# Reading an antibody interface with an AlpA family protein

The target is an AlpA family phage regulatory protein from bacteria. Its modelled binding site is mostly helical, with adjoining loops, and mixes leucines with charged side chains. The binder is an antibody Fv.

Target sequence: MRILSKRQVKELVLYSPQHIARLEKAGQFPKRVQLGPSRVGWVEDEALDWLQKRLEARDEPVRHS

Starting design: VH: QVQLVQSGAEVKKPGSSVKVSCKASGYTFPVLHYEWVRQAPGQGLEWMGIIITLRDLTDYNQRFKGRVTITADESTSTAYMELSSLRSEDTAVYYCARVLNDDDDYDYLWGQGTLVTVSS VL: DIVMTQTPLSLSVTPGQPASISCRSSQSLELVPGLSVLHWYLQKPGQSPQLLIYEVSNRASGVPDRFSGSGSGTDFTLKISRVEAEDVGVYYCMQFLQFPRTFGQGTKLEIK

In silico complex, binder last:
Amino acid sequence: MRILSKRQVKELVLYSPQHIARLEKAGQFPKRVQLGPSRVGWVEDEALDWLQKRLEARDEPVRHS
Amino acid sequence: QVQLVQSGAEVKKPGSSVKVSCKASGYTFPVLHYEWVRQAPGQGLEWMGIIITLRDLTDYNQRFKGRVTITADESTSTAYMELSSLRSEDTAVYYCARVLNDDDDYDYLWGQGTLVTVSS
Amino acid sequence: DIVMTQTPLSLSVTPGQPASISCRSSQSLELVPGLSVLHWYLQKPGQSPQLLIYEVSNRASGVPDRFSGSGSGTDFTLKISRVEAEDVGVYYCMQFLQFPRTFGQGTKLEIK
């Protein structure tokens, strides 16, 4: 529903642009949406779902052994 | 010029709570996340938690056992960290911090720190 | 939690000489193949920490080129090619791969 700009995604994600680009190429970050010939964005809920999954992944059982 | 400005030093008694503020200034749009880190005198750095403001998603270091609460007010670009049931070992400088991605630059911006002293 | 271990914990260096600080993690810090999420900070006396090196080897803005970082997986190194007086302080490595963020114990650098 809401679309985040590239700047908003940079403010939301915690890694350098180099890492985010590598994650996107590897299919490990939500795909960008083309909004016009030279304008892209990301679906807000997809970006937040991705970040929430990373927060939750830290609770793997190995961490508690 | 972007910066994080924290509230002033506090002296608290054991068992009470403290709430430290962190205001982001010099930004043209709302800050979307804040992290908190503390440092006891003469000690290393200890991560406390994060808030992601768009969903108020929070995550806390388990060693605080539910004593820490992080909130944010997007309209004022201000984050808050509240630590309850204070003990003398909670005496520390408390920092807020955030990732700053600015074109091709990457930085991790820290507030100036807030000394909280817990003594009877 | 990912445990970060720094060595040495204290380092005394003659001005102009090199210095090297090691950081090891209890598990791999690779987010994607070839990229590890390990940062280095310097805390000068009486100041907030400041970022020196992000993601192993990238110098933050304004950091002199005598600072360099290297490593991969679980073993990382910060090097100062020629130590200067302004380099005094405590150096921390930090993993940024997952939460909670965890720091090394710190390495105090002093001038001999």

All structures and outcomes here come from computer prediction rather than measurement, and real binding may differ. Numbering is sequential along each chain. Each variant is made from, and compared with, the current lead, initially the starting design.

## Around the target's L14 loop and neighbouring helices

Which word fits the predicted binding of the heavy-chain N101->V variant: stronger or weaker?

Result: Neither; it is predicted to be about equal, and the current lead stands. Asparagine hydrogen-bonds to the backbone of target K10 and Y15 and rests against K10. Valine gives up those bonds but touches both K10 and P17, so the added packing may offset the loss.

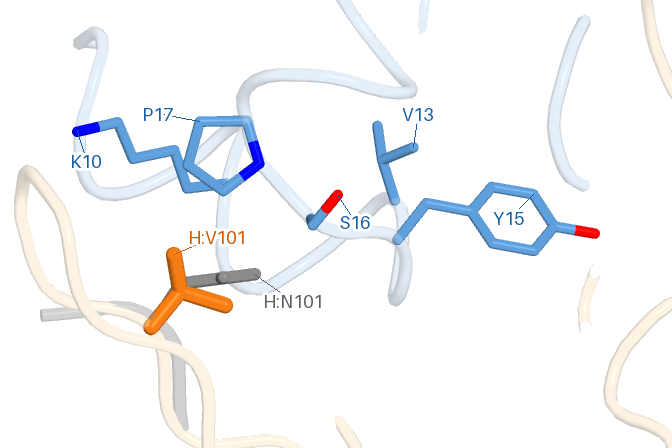
Heavy-chain N101->V near target K10, Y15 and P17, with the old side chain gray, the new one orange and target residues blue. Only one of the repeated predictions is pictured each time, with dashes for its possible hydrogen bonds; the text counts only contacts that most of the models share.

Would a variant with heavy-chain D59->Y and V99->Y be a stronger or a weaker candidate?

Result: Weaker, the prediction suggests, so both edits are dropped. In the current lead, the aspartate meets target L55 and forms a salt bridge with R58, while the valine touches target L14. Two bulky rings may crowd the interface, but the variant has no reliable modelled arrangement, and neither edit can be blamed alone.

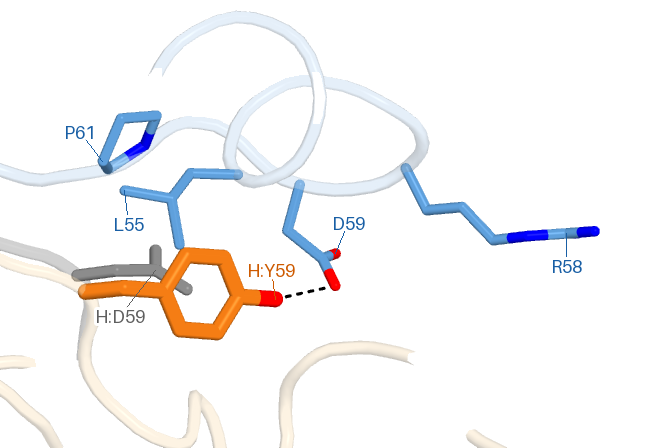
Heavy-chain D59->Y beside target L55 and R58.

Should the light-chain E55->Q variant bind worse than the current lead?

Result: Yes, it is expected to bind worse, and glutamate stays. Glutamate hydrogen-bonds to target H19 and S16, including the S16 backbone. Glutamine has a similar shape but no charge, and replaces an acceptor oxygen with a donor group. Its placement is uncertain, leaving the cause open.

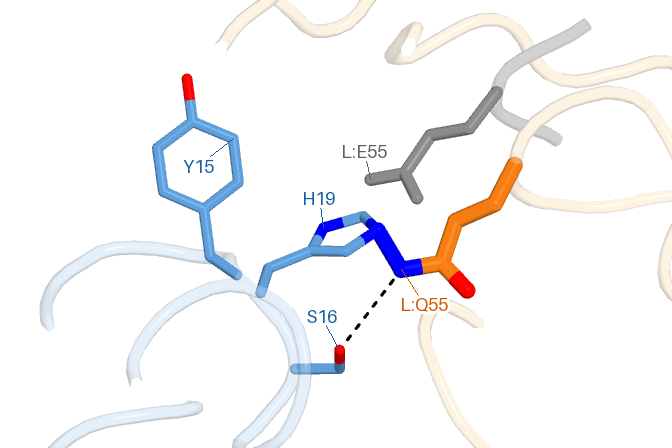
Light-chain E55->Q beside target Y15, S16 and H19.

How would binding shift with heavy-chain L32->M?

Result: It is predicted to weaken, so leucine remains. Leucine lies against target Q8, E11 and L12. Its branched shape may fit there better than flexible methionine, although the variant's structure is too uncertain to confirm this.

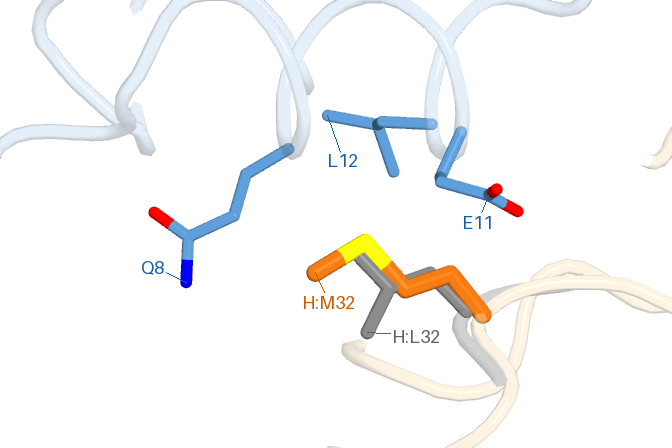
Heavy-chain L32->M among target Q8, E11 and L12.

## Light-chain CDR1 and the target's H19 helix

What happens to binding when the binder carries light-chain L35->M?

Result: Predicted binding improves, and this variant becomes the current lead. Methionine keeps leucine's contacts with target H19 and R22 and also reaches Q18. Elsewhere, heavy-chain N101 gains target P17, while light-chain V32 loses target R22. The longer side chain may follow the helix surface better, though the Q18 contact need not be the cause.

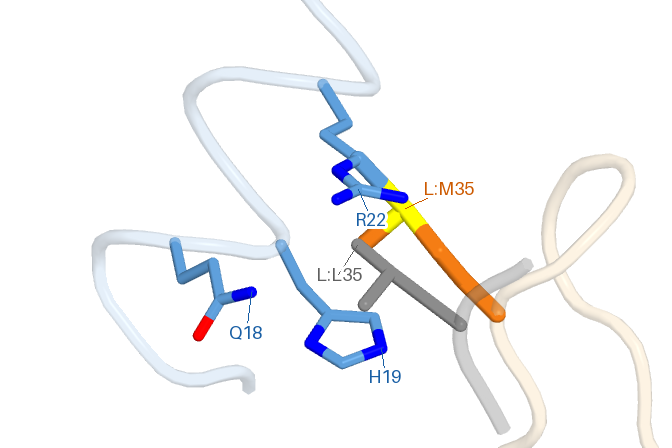
Light-chain L35->M against target Q18, H19 and R22.

With heavy-chain N101->V and light-chain M35->I together, is the word for binding stronger or weaker?

Result: Weaker, by prediction, and neither edit is kept. Valine again loses the bonds to the target K10 and Y15 backbone, while isoleucine touches target H19 and R22 but misses Q18. Valine alone is neutral in the starting design, which casts suspicion on isoleucine or the combination without separating them.

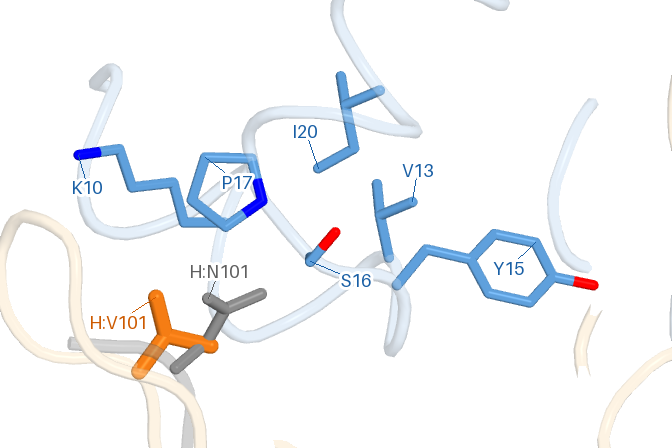
Heavy-chain N101->V near target K10, Y15 and P17.

Would light-chain L31->D make a stronger or a weaker candidate?

Result: Stronger, according to the model, and the edit joins light-chain M35 in the current lead. Leucine rests on target Y15, H19 and L23. Aspartate still touches H19, hydrogen-bonds to it and forms a salt bridge with target R54. These polar pairings plausibly outweigh the lost packing and the loss of a backbone bond from light-chain L97 to target R54.

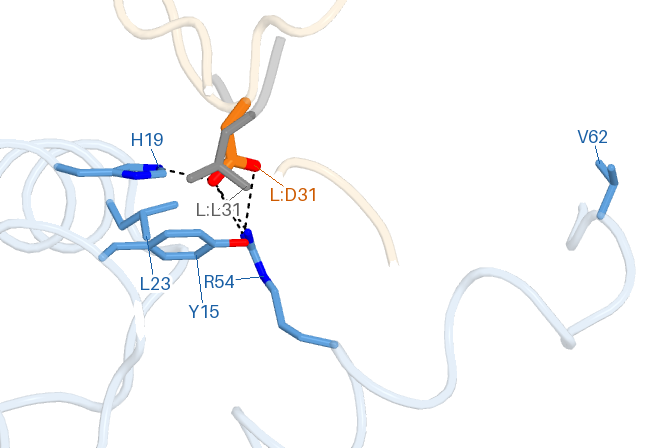
Light-chain L31->D among target Y15, H19, L23 and R54.

Should we expect light-chain V32->I to bind worse than the current lead?

Result: No, predicted binding is about the same, and valine stays. Both side chains lie against target R22 and L23. The extra carbon finds no new partner, and two neighbouring light-chain contacts, with target Q18 and H19, disappear.

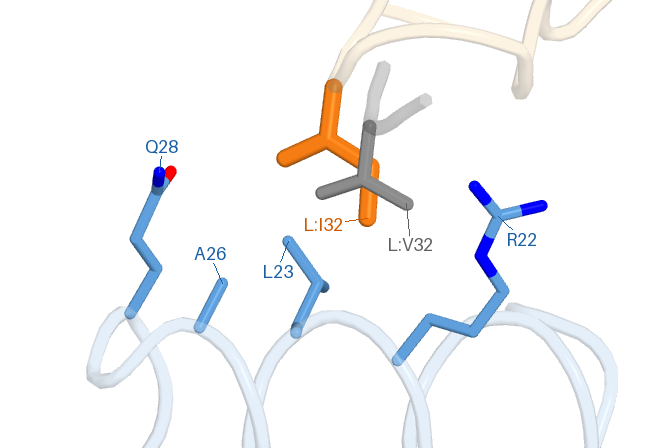
Light-chain V32->I beside target R22 and L23.

How would binding shift if the binder took on light-chain G34->D?

Result: No real shift is predicted, so glycine remains. Both residues only graze target R22. An acid near an arginine might look attractive, but no salt bridge forms in the model.

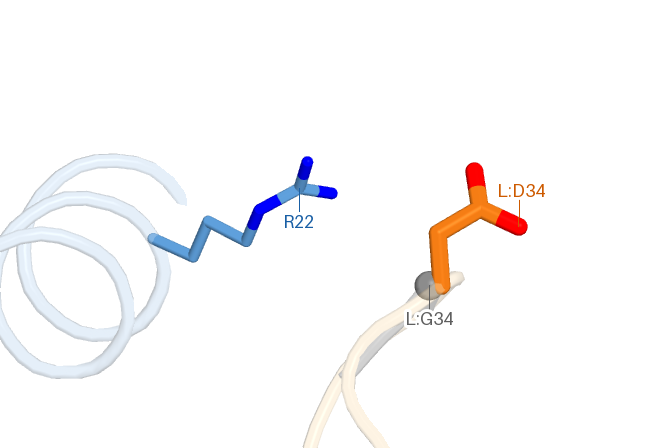
Light-chain G34->D near target R22.

## The target's L14 loop and the R58 edge

What happens to binding with heavy-chain N101->H?

Result: Computed binding stays level, and asparagine is retained. In the current lead, asparagine touches target K10 and P17 and bonds to the Y15 backbone. Histidine does the same and adds a bond to the K10 backbone. Further hydrogen bonds appear elsewhere, yet bring no evident benefit.

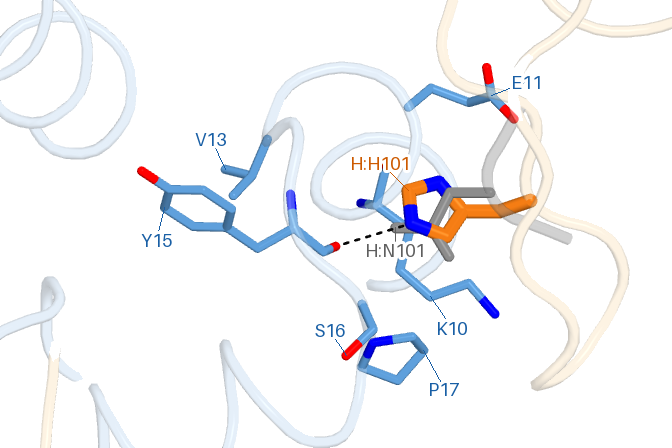
Heavy-chain N101->H near target K10, Y15 and P17.

Stronger or weaker: which describes binding with light-chain E55->T?

Result: Neither; the prediction is about equal, and the current lead is unchanged. Glutamate's hydrogen bonds to target S16 vanish, and the shorter threonine makes no lasting contact. Those bonds seem dispensable here, so lost charge alone is a poor explanation for the glutamine result, although that variant has a different background.

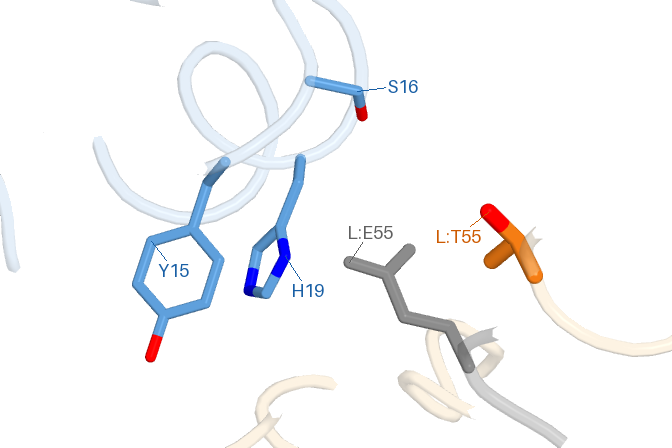
Light-chain E55->T near target Y15, S16 and H19.

Would the light-chain P100->I variant be a stronger or a weaker candidate?

Result: Neither; it is modelled as equivalent, and proline stays. Either residue at this CDR3 position touches target R58. Neighbouring light-chain F99 gains contacts with target Y15 and W50, without any apparent advantage.

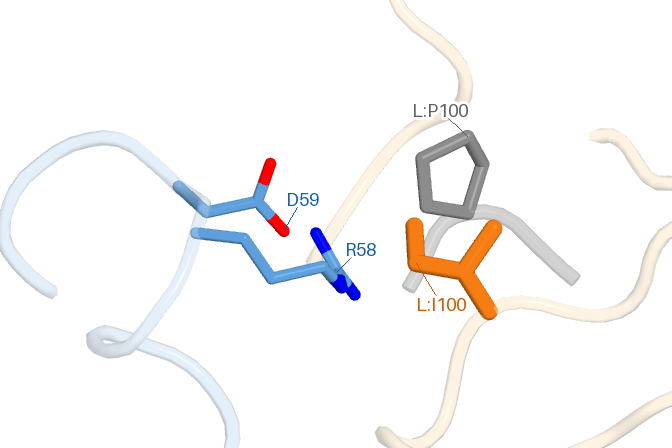
Light-chain P100->I beside target R58 and D59.

## The CDR1 loops of both chains

Should a variant with heavy-chain L32->V and H33->K bind worse than the current lead?

Result: Yes, worse binding is predicted, and both edits are set aside. Valine preserves leucine's contacts with target E11 and L12. Histidine bonds to the target E11 backbone and leans on L14, whereas lysine bonds to the L12 backbone and leaves L14. Losing the ring's packing may matter, but neither edit is tested alone.

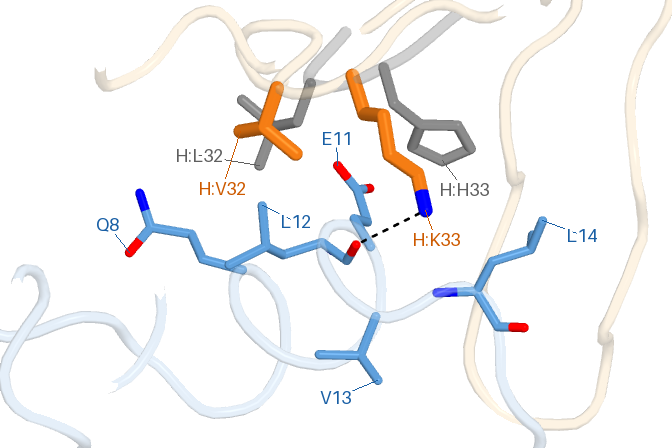
Heavy-chain L32->V and H33->K beside target E11, L12 and L14.

How would binding shift with light-chain P33->L?

Result: It is predicted to weaken sharply, so proline stays. Leucine rests against target R22 and L23, but proline's backbone hydrogen bond to R22 is lost. Light-chain D31 also loses its salt bridge with target R54 and its packing against H19. Proline's rigid ring probably holds the loop in a shape that supports these contacts.

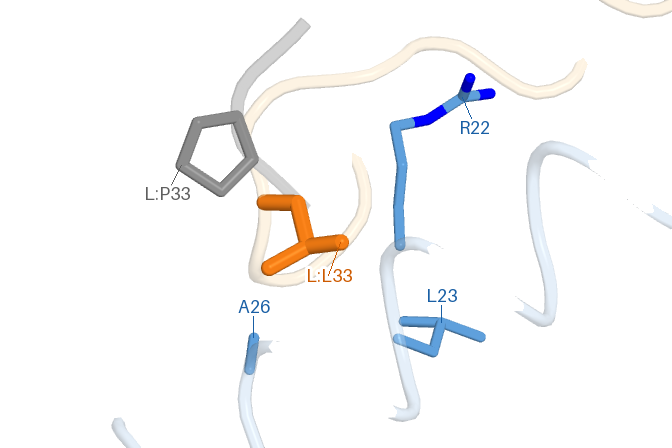
Light-chain P33->L near target R22, L23 and A26.

What happens to binding when the binder carries light-chain M35->V?

Result: It is expected to stay level, and methionine is retained. Valine touches target H19 and R22 but not Q18, and light-chain P33 loses its bond to target R22. Neither contact therefore seems essential. This supports loop shape as proline's contribution, while leaving methionine's advantage over leucine unexplained by contacts alone.

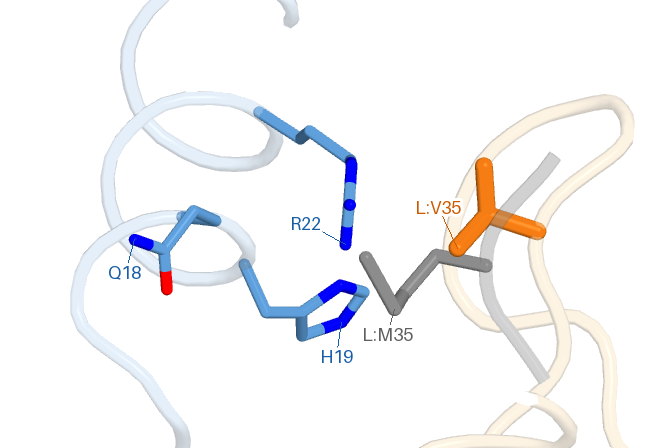
Light-chain M35->V near target Q18, H19 and R22.

## The target's R54 and L55 patch

Which word fits binding with heavy-chain D59->N and light-chain F99->Y: stronger or weaker?

Result: Stronger, the model predicts, and both edits enter the current lead. Asparagine trades aspartate's salt bridge with target R58 and packing on L55 for a hydrogen bond to the L55 backbone. Phenylalanine touches target L14 and L55, whereas tyrosine touches R54 and L55. An amide that can donate a hydrogen bond and a more polar ring may suit this helix end, but their separate contributions are unknown.

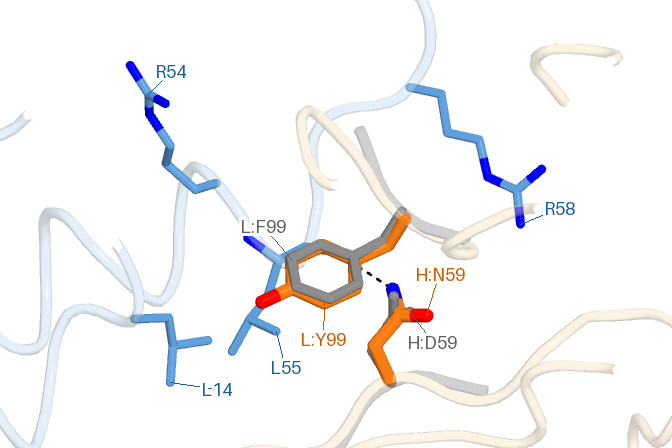
Heavy-chain D59->N and light-chain F99->Y around target L14, R54, L55 and R58.

## The whole interface

The best design of the series carries heavy-chain D59->N with light-chain L31->D, L35->M and F99->Y. It is predicted to bind far better than the starting design, and its interface is modelled with moderate confidence.

Final design: VH: QVQLVQSGAEVKKPGSSVKVSCKASGYTFPVLHYEWVRQAPGQGLEWMGIIITLRDLTNYNQRFKGRVTITADESTSTAYMELSSLRSEDTAVYYCARVLNDDDDYDYLWGQGTLVTVSS VL: DIVMTQTPLSLSVTPGQPASISCRSSQSLEDVPGMSVLHWYLQKPGQSPQLLIYEVSNRASGVPDRFSGSGSGTDFTLKISRVEAEDVGVYYCMQFLQYPRTFGQGTKLEIK

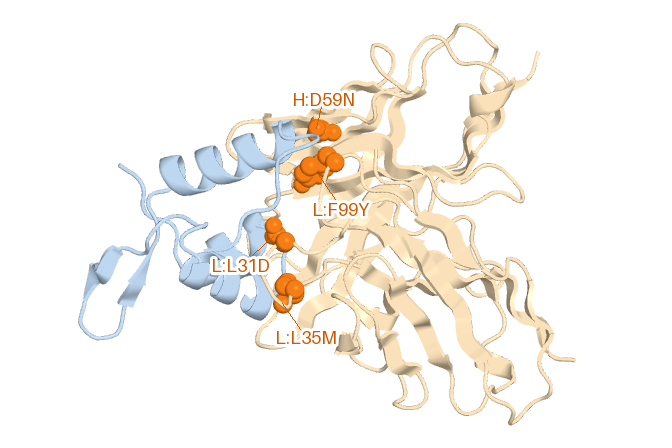
The final complex, with the target pale blue, the binder pale orange and side chains that differ from the start as orange spheres.

The predictions favor nonpolar packing bordered by matched charges. Heavy-chain H33, V99 and Y106 and light-chain F96 surround target L14, while heavy-chain I52, L54 and L57 cover target L51, L48 and L55. Heavy-chain R55 pairs with target D45 and D49, heavy-chain R98 with target E11, and heavy-chain D102 with target R7. Most of these positions are never varied, so their roles rest on modelled contacts.

Among the edited positions, the predictions favor a small acid at light-chain 31, proline at 33, methionine or valine at 35, and light-chain Y99 together with heavy-chain N59. Heavy-chain 101 and light-chain 32, 34 and 100 tolerate the single edits tried, without gain. The predictions disfavor leucine at light-chain 33 most clearly, along with methionine at heavy-chain 32 and glutamine at light-chain 55. They also count against three pairs: heavy-chain Y59 with Y99, heavy-chain V32 with K33, and heavy-chain V101 with light-chain I35.